Researcher: How does a small helical protein hold a surface that is mostly grease, yet dotted with positive charge? This stretch of the target, a DUF374 domain-containing protein from Chrysiogenaceae, is largely helical. It shows leucine, isoleucine and aromatic side chains, with lysines and an arginine among them. The binder must bury the first group without stranding the second.
Target sequence: MKSLLLFRILPFIAQMYLKICFLTCRKTYEGREILQAVEDDPKPYTIASWHGRLVAPLWLYGRGNIYALLSQHKDAEIFGRILRYFGHDAVRGSSTRGAIAALRQVIGKLRQGHDVAITPDGPKGPPLVVKPGAVGAAKATGTAVLAVSYSCRPVKILSSWDSFVFPLPFGRMHFVVEKPLYPDQYADLDEGNRLLGELLMSATRRADQAMAAGKRT
Starting binder, the first template: DDDFSDDAFKFLKKVIAAVVKVVKKALKNGDFEKARRLLKLMQEFYDEAKELVEESPDDDDEDREPLREILEKLEKFKDLIEEVEDAQ

In silico complex, binder last:
């Protein structure tokens, strides 16, 4: 019975809340044209955000169905069920060697022409640190990684490890899309991960600054 | 996880009440398109909540009571839906 509540009712409640926020919040953007240009290209791409900014790709992604990389944690099952309410799917690590299996599955989805979503600092953090292999699937498939973030006002920042930025309905949201990171822009995976981290931090700082500065009118 | 669920549920009830107020204000001001979009979403939530309640008729009410409370809050939109339909 608690399993039913956690895996059926809680995802339903969460998706209700998010959809109310998306419908009622005023939204502003930096780089929305970049996202549109990437999505007009028939090639698949990877959208990336910090774990605490997961609202950003959930709203921004525009091609109908995306595969999110989720861990085998019980919390990931809840996220997977939330994603289904938005028409999306999940790719999961399957073992104690989950990083390699997850990478292969992401490569498979990209090769099949599916877009993929990743949170390079998740599922356990540390926050704001890109884990090894984050750009690996994109490099193996010759596809772009698009770093995104958001902030909101009013804001509630949860005390969780990822400092999740929890939106409130009838507020404001600001989304930032950075320039795409293509595989020919990095010589190896370490440089690719570093560049991705810089883009994610840049998007996040710009989103936070926009919401801090937006007191007028 | 039970404490997290309770906090999220308590907050969601406040959000639903706020949406009722916004829909009533939109109708009073003649902003029927905003009211219609909100009410369509609330109708979808009502239908989904009703299915979840009926799907699990077990008498362990502690796990399902938050959902019944949500369903009661969502029923308040029925009168507002009629108002939007009558205004057309």
């Amino acid at each position: 019975m608690k399993s039913l509540l956690l895996f059926r009712i809680l995802p339903f409640i969460a998706q209700m809340y998010l959809k109310i926020c998306f419908l009622t919040c005023r939204k502003t953007y930096e780089g929305r044209e970049i996202l549109q240009a990437v999505e007009d290209d028939p090639k698949p791409y990877t959208i990336a955000s910090w774990h605490g900014r997961l609202v950003a790709p959930l709203w921004l992604y525009g091609r109908g169905n995306i595969y999110a990389l989720l861990s085998q944690h019980k919390d990931a099952e809840i996220f997977g069920r939330i994603l289904r309410y938005f028409g999306h799917d999940a790719v999961r690590g399957s073992s104690t060697r989950g990083a390699i299996a997850a990478l292969r599955q992401v490569i498979g989805k990209l090769r099949q022409g599916h877009d993929v979503a990743i949170t390079p600092d998740g599922p356990k953090g540390p926050p704001l640190v890109v884990k090894p292999g984050a750009v690996g699937a994109a490099k193996a498939t010759g596809t772009a990684v698009l770093a995104v973030s958001y902030s909101c006002r009013p804001v509630k920042i949860l005390s969780s490890w990822d400092s999740f930025v929890f939106p409130l309905p009838f507020g404001r949201m600001h989304f930032v899309v950075e320039k795409p990171l293509y595989p020919d822009q990095y010589a190896d995976l370490d440089e690719g991960n570093r560049l991705l981290g810089e883009l994610l931090m840049s998007a996040t700082r710009r989103a936070d600054q926009a919401m801090a500065a937006g007191k007028r009118t | 996880d039970d404490d997290f669920s309770d906090d999220a549920f308590k907050f969601l009830k406040k959000v639903i009440a706020a949406v009722v107020k916004v829909v009533k204000k939109a109708l009073k001001n003649g902003d029927f398109e905003k009211a219609r979009r909100l009410l369509k979403l609330m109708q979808e939530f009502y239908d989904e909540a009703k299915e979840l309640v009926e799907e699990s008729p077990d008498d362990d009410d502690e796990d399902r009571e938050p959902l019944r409370e949500i369903l009661e809050k969502l029923e308040k939109f029925k009168d507002l839906i009629e108002e939007v339909e009558d205004a057309q």

Modeller: Every structure and every binding effect discussed here is a computed prediction, not a measurement. The binder is three helices, and residue numbers run along each chain.

Researcher: Start with arginine in place of Val15. This helix 1 valine touches target Tyr17, Ile20 and Pro169. Determine whether the mutant retains, exceeds or falls short of the template's binding.

Modeller: Retains it, by prediction, so the template stays. The pose shifts, and Arg15 makes only light contact with target Tyr17 and Leu168. Binder Asp2 also loses its salt bridge to target Lys2, while Phe4 and Phe11 pick up new neighbours. Perhaps arginine's long chain lets its charge stay out of the grease.

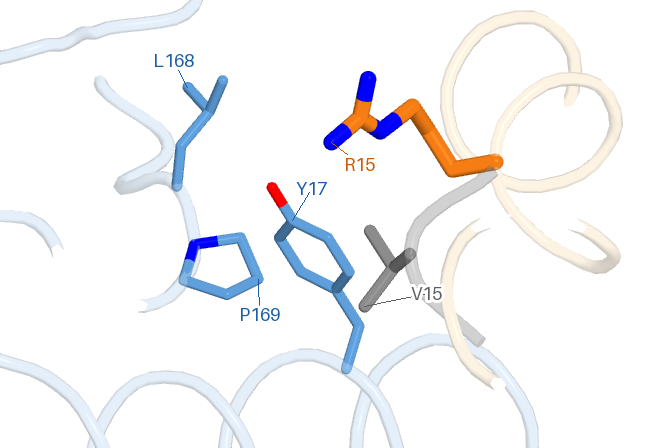
Arginine in place of Val15, with the old binder laid onto the new pose: old side chain gray, new one orange, and target Tyr17, Leu168 and Pro169 blue. The close-ups each come from a single predicted structure, whose polar contacts are dashed; the text goes by what most predictions agree on, which may be fewer bonds.

Researcher: Next, tyrosine in place of Leu41. That helix 2 leucine lies against target Lys19, Ile20 and Leu23. Choose one label: beneficial, detrimental or neutral.

Modeller: Detrimental, and by a large predicted margin; the template stands. The mutant's pose is too uncertain to read contacts from. A likely reason is that tyrosine is bulkier than leucine and brings a polar hydroxyl to a mostly hydrophobic spot.

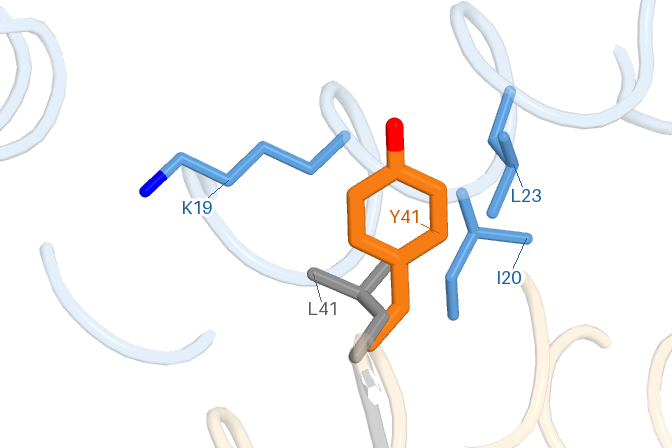
Tyrosine in place of Leu41, laid onto the template's pose, near target Lys19, Ile20 and Leu23.

Researcher: Now a double mutant: valine in place of Phe9 and alanine in place of Phe45. Phe9, on helix 1, meets target Ile13; Phe45, on helix 2, covers target Met16, Lys19 and Ile20. What do these mutations do to binding?

Modeller: They are predicted to weaken it, so the template is unchanged. No new contacts can be trusted here either. Both mutations trade a large aromatic ring for a small side chain, so lost buried surface is a fair inference, but the pair can't say which loss matters more.

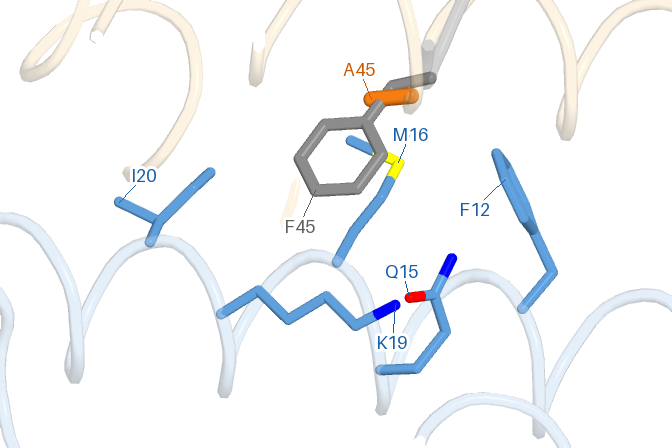
Alanine in place of Phe45, laid onto the template's pose, with target Phe12, Gln15, Met16, Lys19 and Ile20.

Researcher: Another pair on helix 1: isoleucine in place of Leu12, which touches target Ile13, Met16 and Tyr17, and threonine in place of Val22, which touches target Phe170. Would they disrupt binding to the target?

Modeller: No, they are predicted to enhance it, and this mutant becomes the template. Both new side chains keep the old contacts. Elsewhere, binder Glu48 gains target Tyr85, and Val19 moves from target Phe170 to Ile20. The contacts don't show which mutation helps, though isoleucine's branched shape may suit position 12.

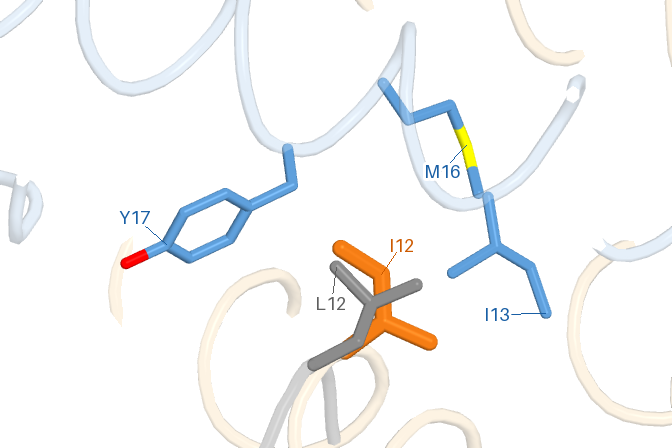
Isoleucine in place of Leu12, beside target Ile13, Met16 and Tyr17.

Researcher: On that new template, take tyrosine in place of Phe11 together with isoleucine in place of Leu41. Phe11 sits against target Tyr17, and Leu41 still covers target Lys19, Ile20 and Leu23. Say whether this hurts or helps.

Modeller: Hurts, with a large predicted loss, so the template holds. The model settles on no reliable placement for either side chain. Leu41 has now been replaced in two poorly ranked mutants, which suggests its shape matters, but Phe11 changed here too and the blame can't be divided.

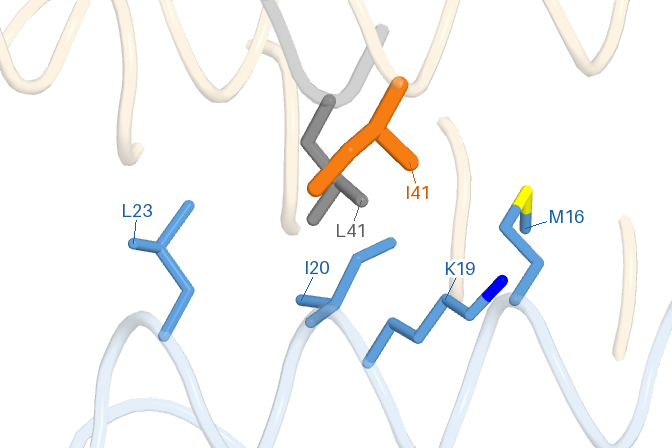
Isoleucine in place of Leu41, near target Met16, Lys19, Ile20 and Leu23.

Researcher: Then isoleucine in place of Glu48. This helix 2 glutamate lies over target Phe12 and Tyr85 and hydrogen-bonds to target Gln15. Determine whether the mutant retains, exceeds or falls short of the template's binding.

Modeller: It is expected to fall short, and the template stays. Ile48 still covers target Phe12 and Tyr85, but the hydrogen bond to Gln15 is gone. Binder Ile70, on helix 3, also loses target Ile13 and Met16. The likely cost is a polar partner that a hydrocarbon side chain can't replace.

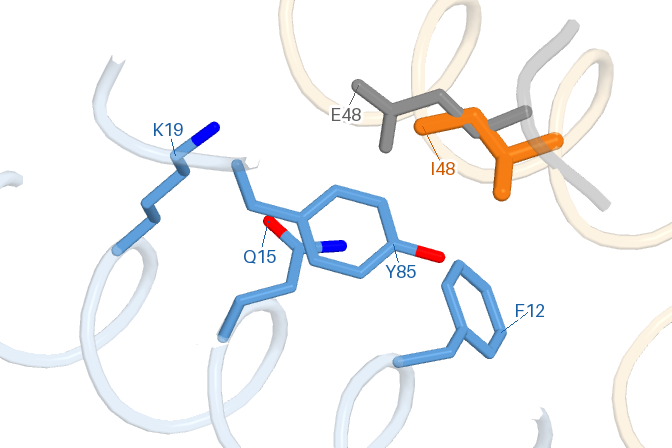
Isoleucine in place of Glu48, with target Phe12, Gln15, Lys19 and Tyr85.

Researcher: Near the start of helix 1, consider phenylalanine in place of Ser5, which has no lasting contact with the target. Beneficial, detrimental or neutral?

Modeller: Beneficial, by prediction, and the mutant becomes the template. Phe5 now rests on target Leu5, Leu6 and Leu10. The probable reason is simple: a large hydrophobic ring covers leucines that a small polar serine left alone.

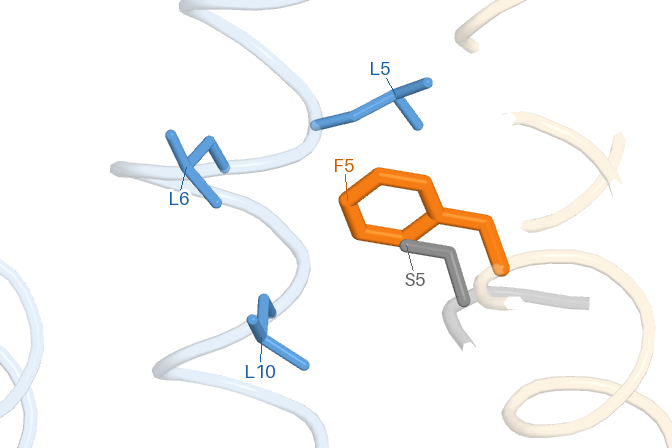
Phenylalanine in place of Ser5, against target Leu5, Leu6 and Leu10.

Researcher: Back to position 9, with tyrosine in place of Phe9. In this template the phenylalanine touches target Leu5, Ile9 and Ile13. What does the mutation do to binding?

Modeller: It weakens binding in the model, so the template stands. Tyr9 keeps no steady contact with the target, and binder Asp63 loses target Met1. Since the two rings are nearly the same size, the added hydroxyl is the likely problem among purely hydrophobic neighbours.

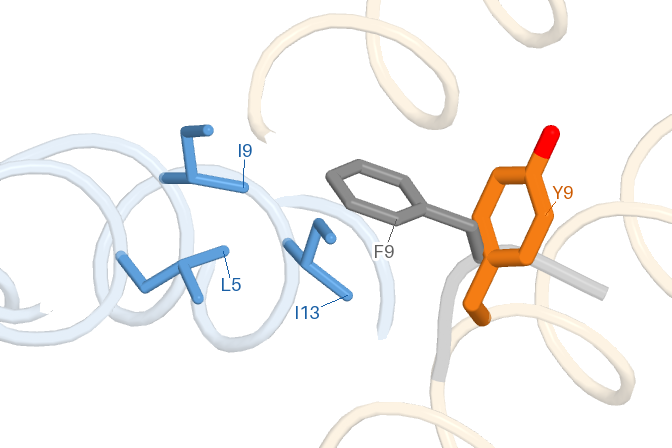
Tyrosine in place of Phe9, with target Leu5, Ile9 and Ile13.

Researcher: What about leucine in place of Ile12? The isoleucine touches target Ile13, Met16 and Tyr17, and the mutation restores the original residue. Would it disrupt binding?

Modeller: Yes, binding is predicted to be badly disrupted, and the template keeps Ile12. Leu12 holds target Ile13 and Met16 but loses Tyr17, and binder Phe4, Phe5 and Phe9 each drop a leucine contact. The two side chains are equally greasy, so shape is the likely difference. This also supports isoleucine as a useful part of the earlier pair.

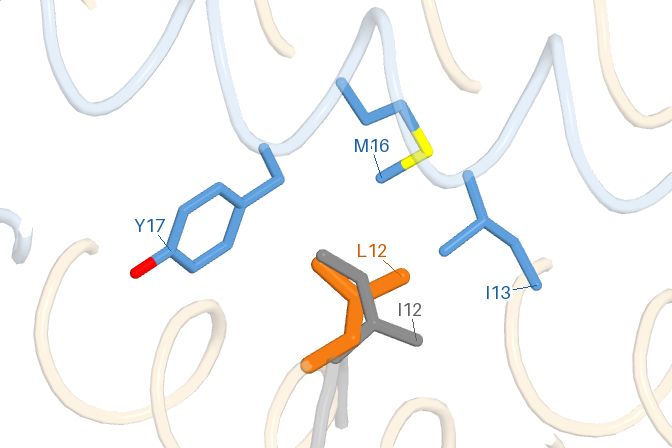
Leucine in place of Ile12, beside target Ile13, Met16 and Tyr17.

Researcher: Now leucine in place of Glu48 with tryptophan in place of Asp63. Glu48 has its contacts with target Phe12 and Tyr85 and its hydrogen bond to Gln15; Asp63, on helix 3, touches target Met1 and Leu5. Does the pair hurt or help?

Modeller: It hurts, with a large predicted drop; the template is unchanged. Leu48 keeps Phe12 and Tyr85 but not the hydrogen bond. Trp63 reaches target Leu4, Leu5 and Ile9, yet those added contacts bring no net gain. Losing the polar link at 48 is a plausible cause, while tryptophan's own share stays unknown.

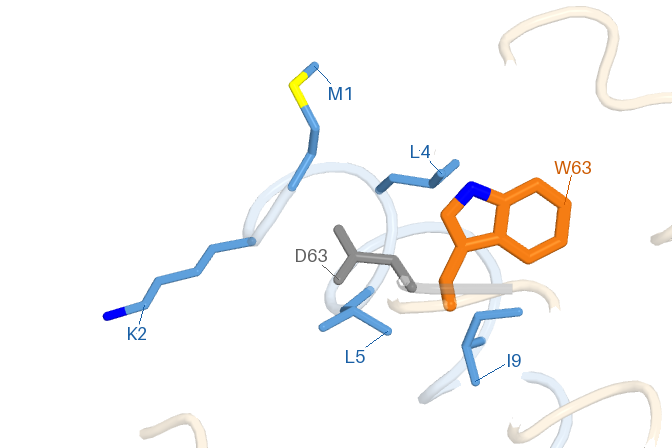
Tryptophan in place of Asp63, with target Met1, Lys2, Leu4, Leu5 and Ile9.

Researcher: Consider leucine in place of Ile16, a helix 1 residue with no steady target contact in this template. Does the mutant retain, exceed or fall short of the template's binding?

Modeller: It exceeds it, by prediction, and becomes the template. Leu16 makes only a glancing contact with target Ile20, too little to explain the gain. Better packing within the binder is possible, but the contacts don't show it.

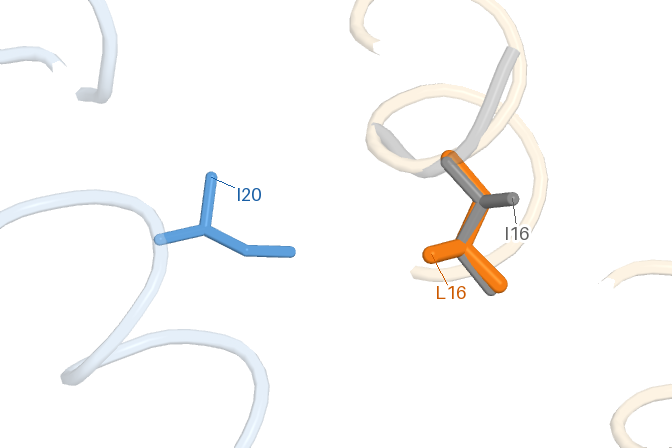
Leucine in place of Ile16, near target Ile20.

Researcher: Take leucine in place of Glu48 again, this time alone. The glutamate still touches target Phe12 and Tyr85 and bonds to Gln15. Which label fits?

Modeller: Detrimental, again by a wide predicted margin, so Glu48 stays in the template. The pose shifts: Leu48 meets target Arg8 and Phe12, losing both Tyr85 and the hydrogen bond. With no tryptophan present, this isolates the mutation. Giving up a negative, hydrogen-bonding group beside Gln15 and Arg8 is the likely cost.

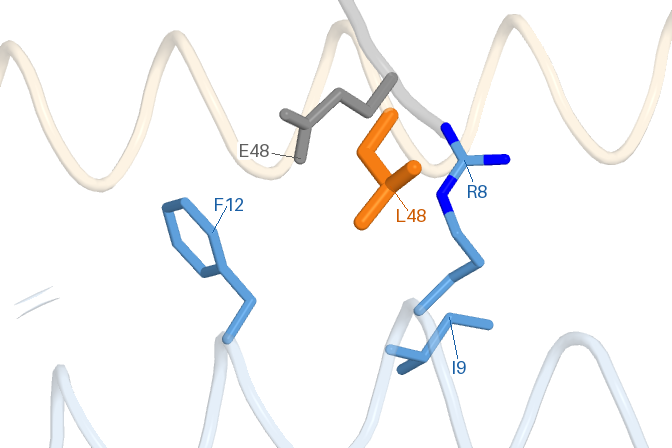
Leucine in place of Glu48, with the old binder laid onto the new pose, near target Arg8, Ile9 and Phe12.

Researcher: Two more on helix 1: threonine in place of Val15, which touches target Tyr17 and Ile20, and leucine in place of Ala18, which touches target Phe170. What do they do to binding?

Modeller: They are predicted to weaken it severely, and the template stands. Thr15 trades Tyr17 for Pro169, and Leu18 stays on Phe170. Farther along, binder Phe5 and Phe9 lose target Leu5, and Phe9 also loses Ile9. Polarity at 15 is a doubtful explanation, since arginine was tolerated there in the first template. The bulkier residue at 18 may be at fault, but nothing isolates it.

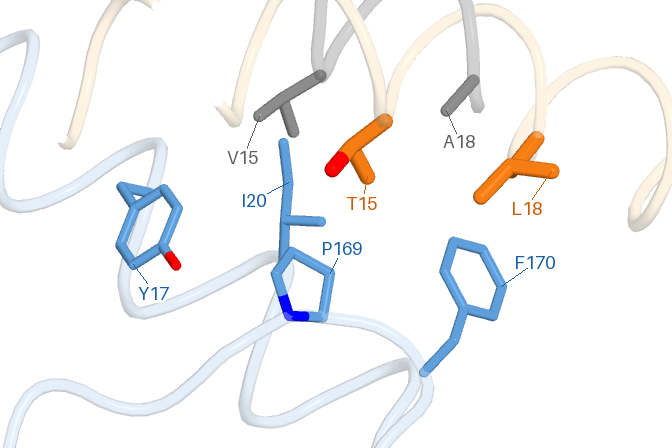
Threonine in place of Val15 and leucine in place of Ala18, with target Tyr17, Ile20, Pro169 and Phe170.

Researcher: On helix 2, try isoleucine in place of Arg37, which only grazes target Leu23. Would that disrupt binding?

Modeller: Yes, a large disruption is predicted, and the template keeps Arg37. Ile37 sits more firmly on Leu23, but the pose shifts and binder Phe9 loses target Ile9 and Ile13. Those distant losses fit the poor result; the local contact doesn't explain it.

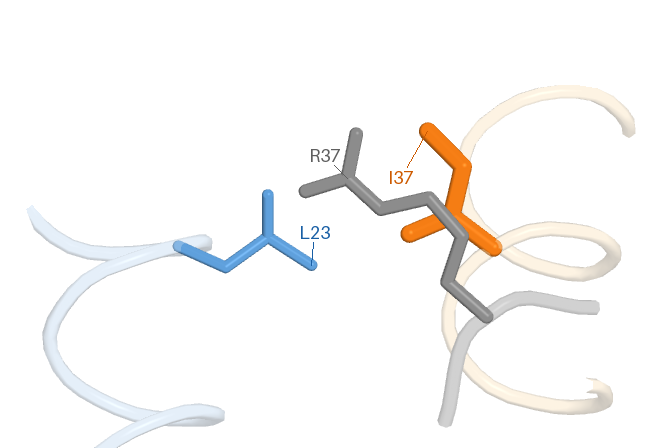
Isoleucine in place of Arg37, with the old binder laid onto the new pose, near target Leu23.

Researcher: Consider leucine in place of Phe5, which now touches target Leu5 and Leu10. Does it hurt or help?

Modeller: Neither, as modelled; the template keeps Phe5. The new side chain holds the same two target leucines, though binder Phe9 loses its contact with target Leu5. Position 5 seems to need a sizeable hydrophobic group more than an aromatic one.

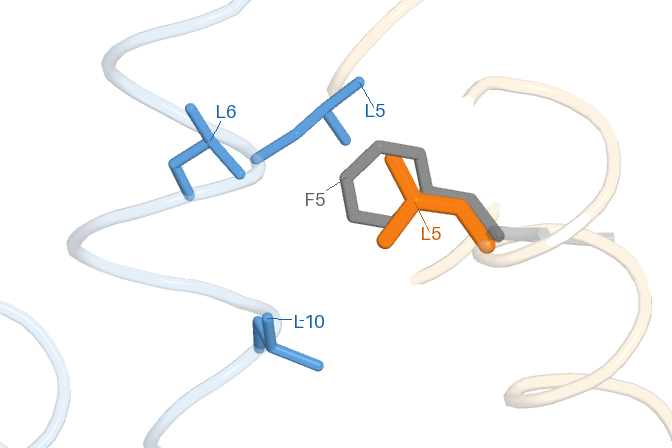
Leucine in place of Phe5, with target Leu5, Leu6 and Leu10.

Researcher: And asparagine in place of Asp61, a loop residue with no steady target contact? Does it retain, exceed or fall short of the template's binding?

Modeller: It is predicted to retain it, and the template is unchanged. Asn61 also finds no steady contact, though nearby Asp63 loses target Met1. A charge that touches nothing probably contributes little.

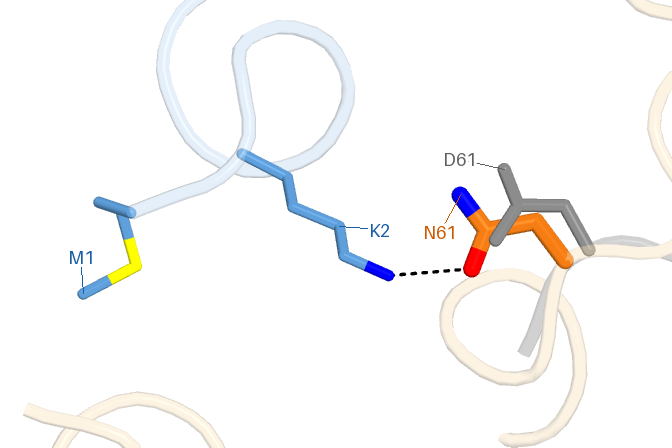
Asparagine in place of Asp61, near target Met1 and Lys2.

Researcher: Position 9 once more: methionine in place of Phe9, which touches target Leu5, Ile9 and Ile13. Beneficial, detrimental or neutral?

Modeller: Neutral, by prediction, so the template stays. Met9 keeps only Ile13, but binder Phe5 picks up target Ile9, and Ile70 gains Phe12. Methionine is long and hydrophobic, which may be enough to stand in for the ring.

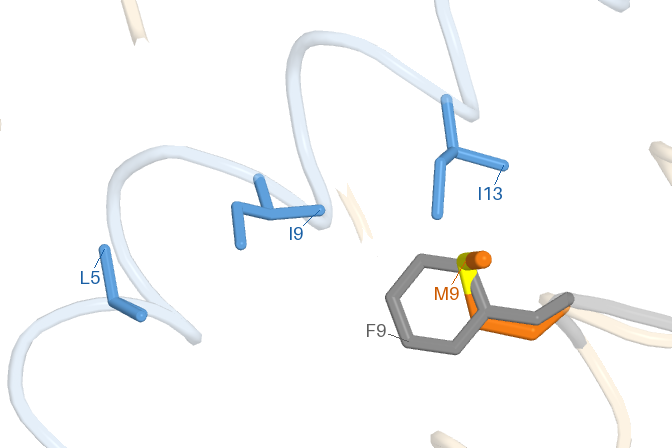
Methionine in place of Phe9, with target Leu5, Ile9 and Ile13.

Researcher: Which design stands as the best?

Modeller: The template carrying Phe5, Ile12, Leu16 and Thr22, predicted to bind far better than the starting binder.
Best design: DDDFFDDAFKFIKKVLAAVVKTVKKALKNGDFEKARRLLKLMQEFYDEAKELVEESPDDDDEDREPLREILEKLEKFKDLIEEVEDAQ

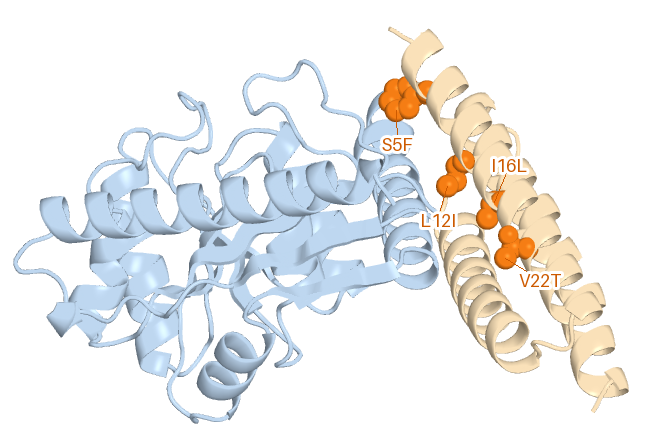
The whole final complex, with the target pale blue, the binder pale orange, and the side chains that differ from the start shown as orange spheres.

Researcher: So what does this target want from a binder?

Modeller: The predictions favor a hydrophobic helix 1. Position 5 wants a large greasy residue, phenylalanine or leucine, over the target's leucines. Position 9 accepts phenylalanine or methionine but not tyrosine. Position 12 favors isoleucine over leucine. Leucine at 16 helps for reasons the contacts leave open, and threonine at 22 is compatible with the best design, though its own effect is untested.

Researcher: And the other helices?

Modeller: On helix 2, keep Leu41 over target Lys19, Ile20 and Leu23; tyrosine there is predicted to be costly, and isoleucine is suspect but was tested only in a pair. Phe45 covers the neighbouring surface, with the same caveat about its alanine mutant. Keep Glu48: isoleucine and leucine both cover Phe12, yet both lose the hydrogen bond to Gln15 and rank lower. Keep Arg37 too, even without a clear reason. Glu55 forms a salt bridge with target Arg8, and on helix 3 Asp63 hydrogen-bonds to the backbone of target Met1. Both look sensible, though neither was tested alone. Above all, avoid swapping a polar contact for grease, or putting a hydroxyl into a greasy pocket, just because the new side chain still fits.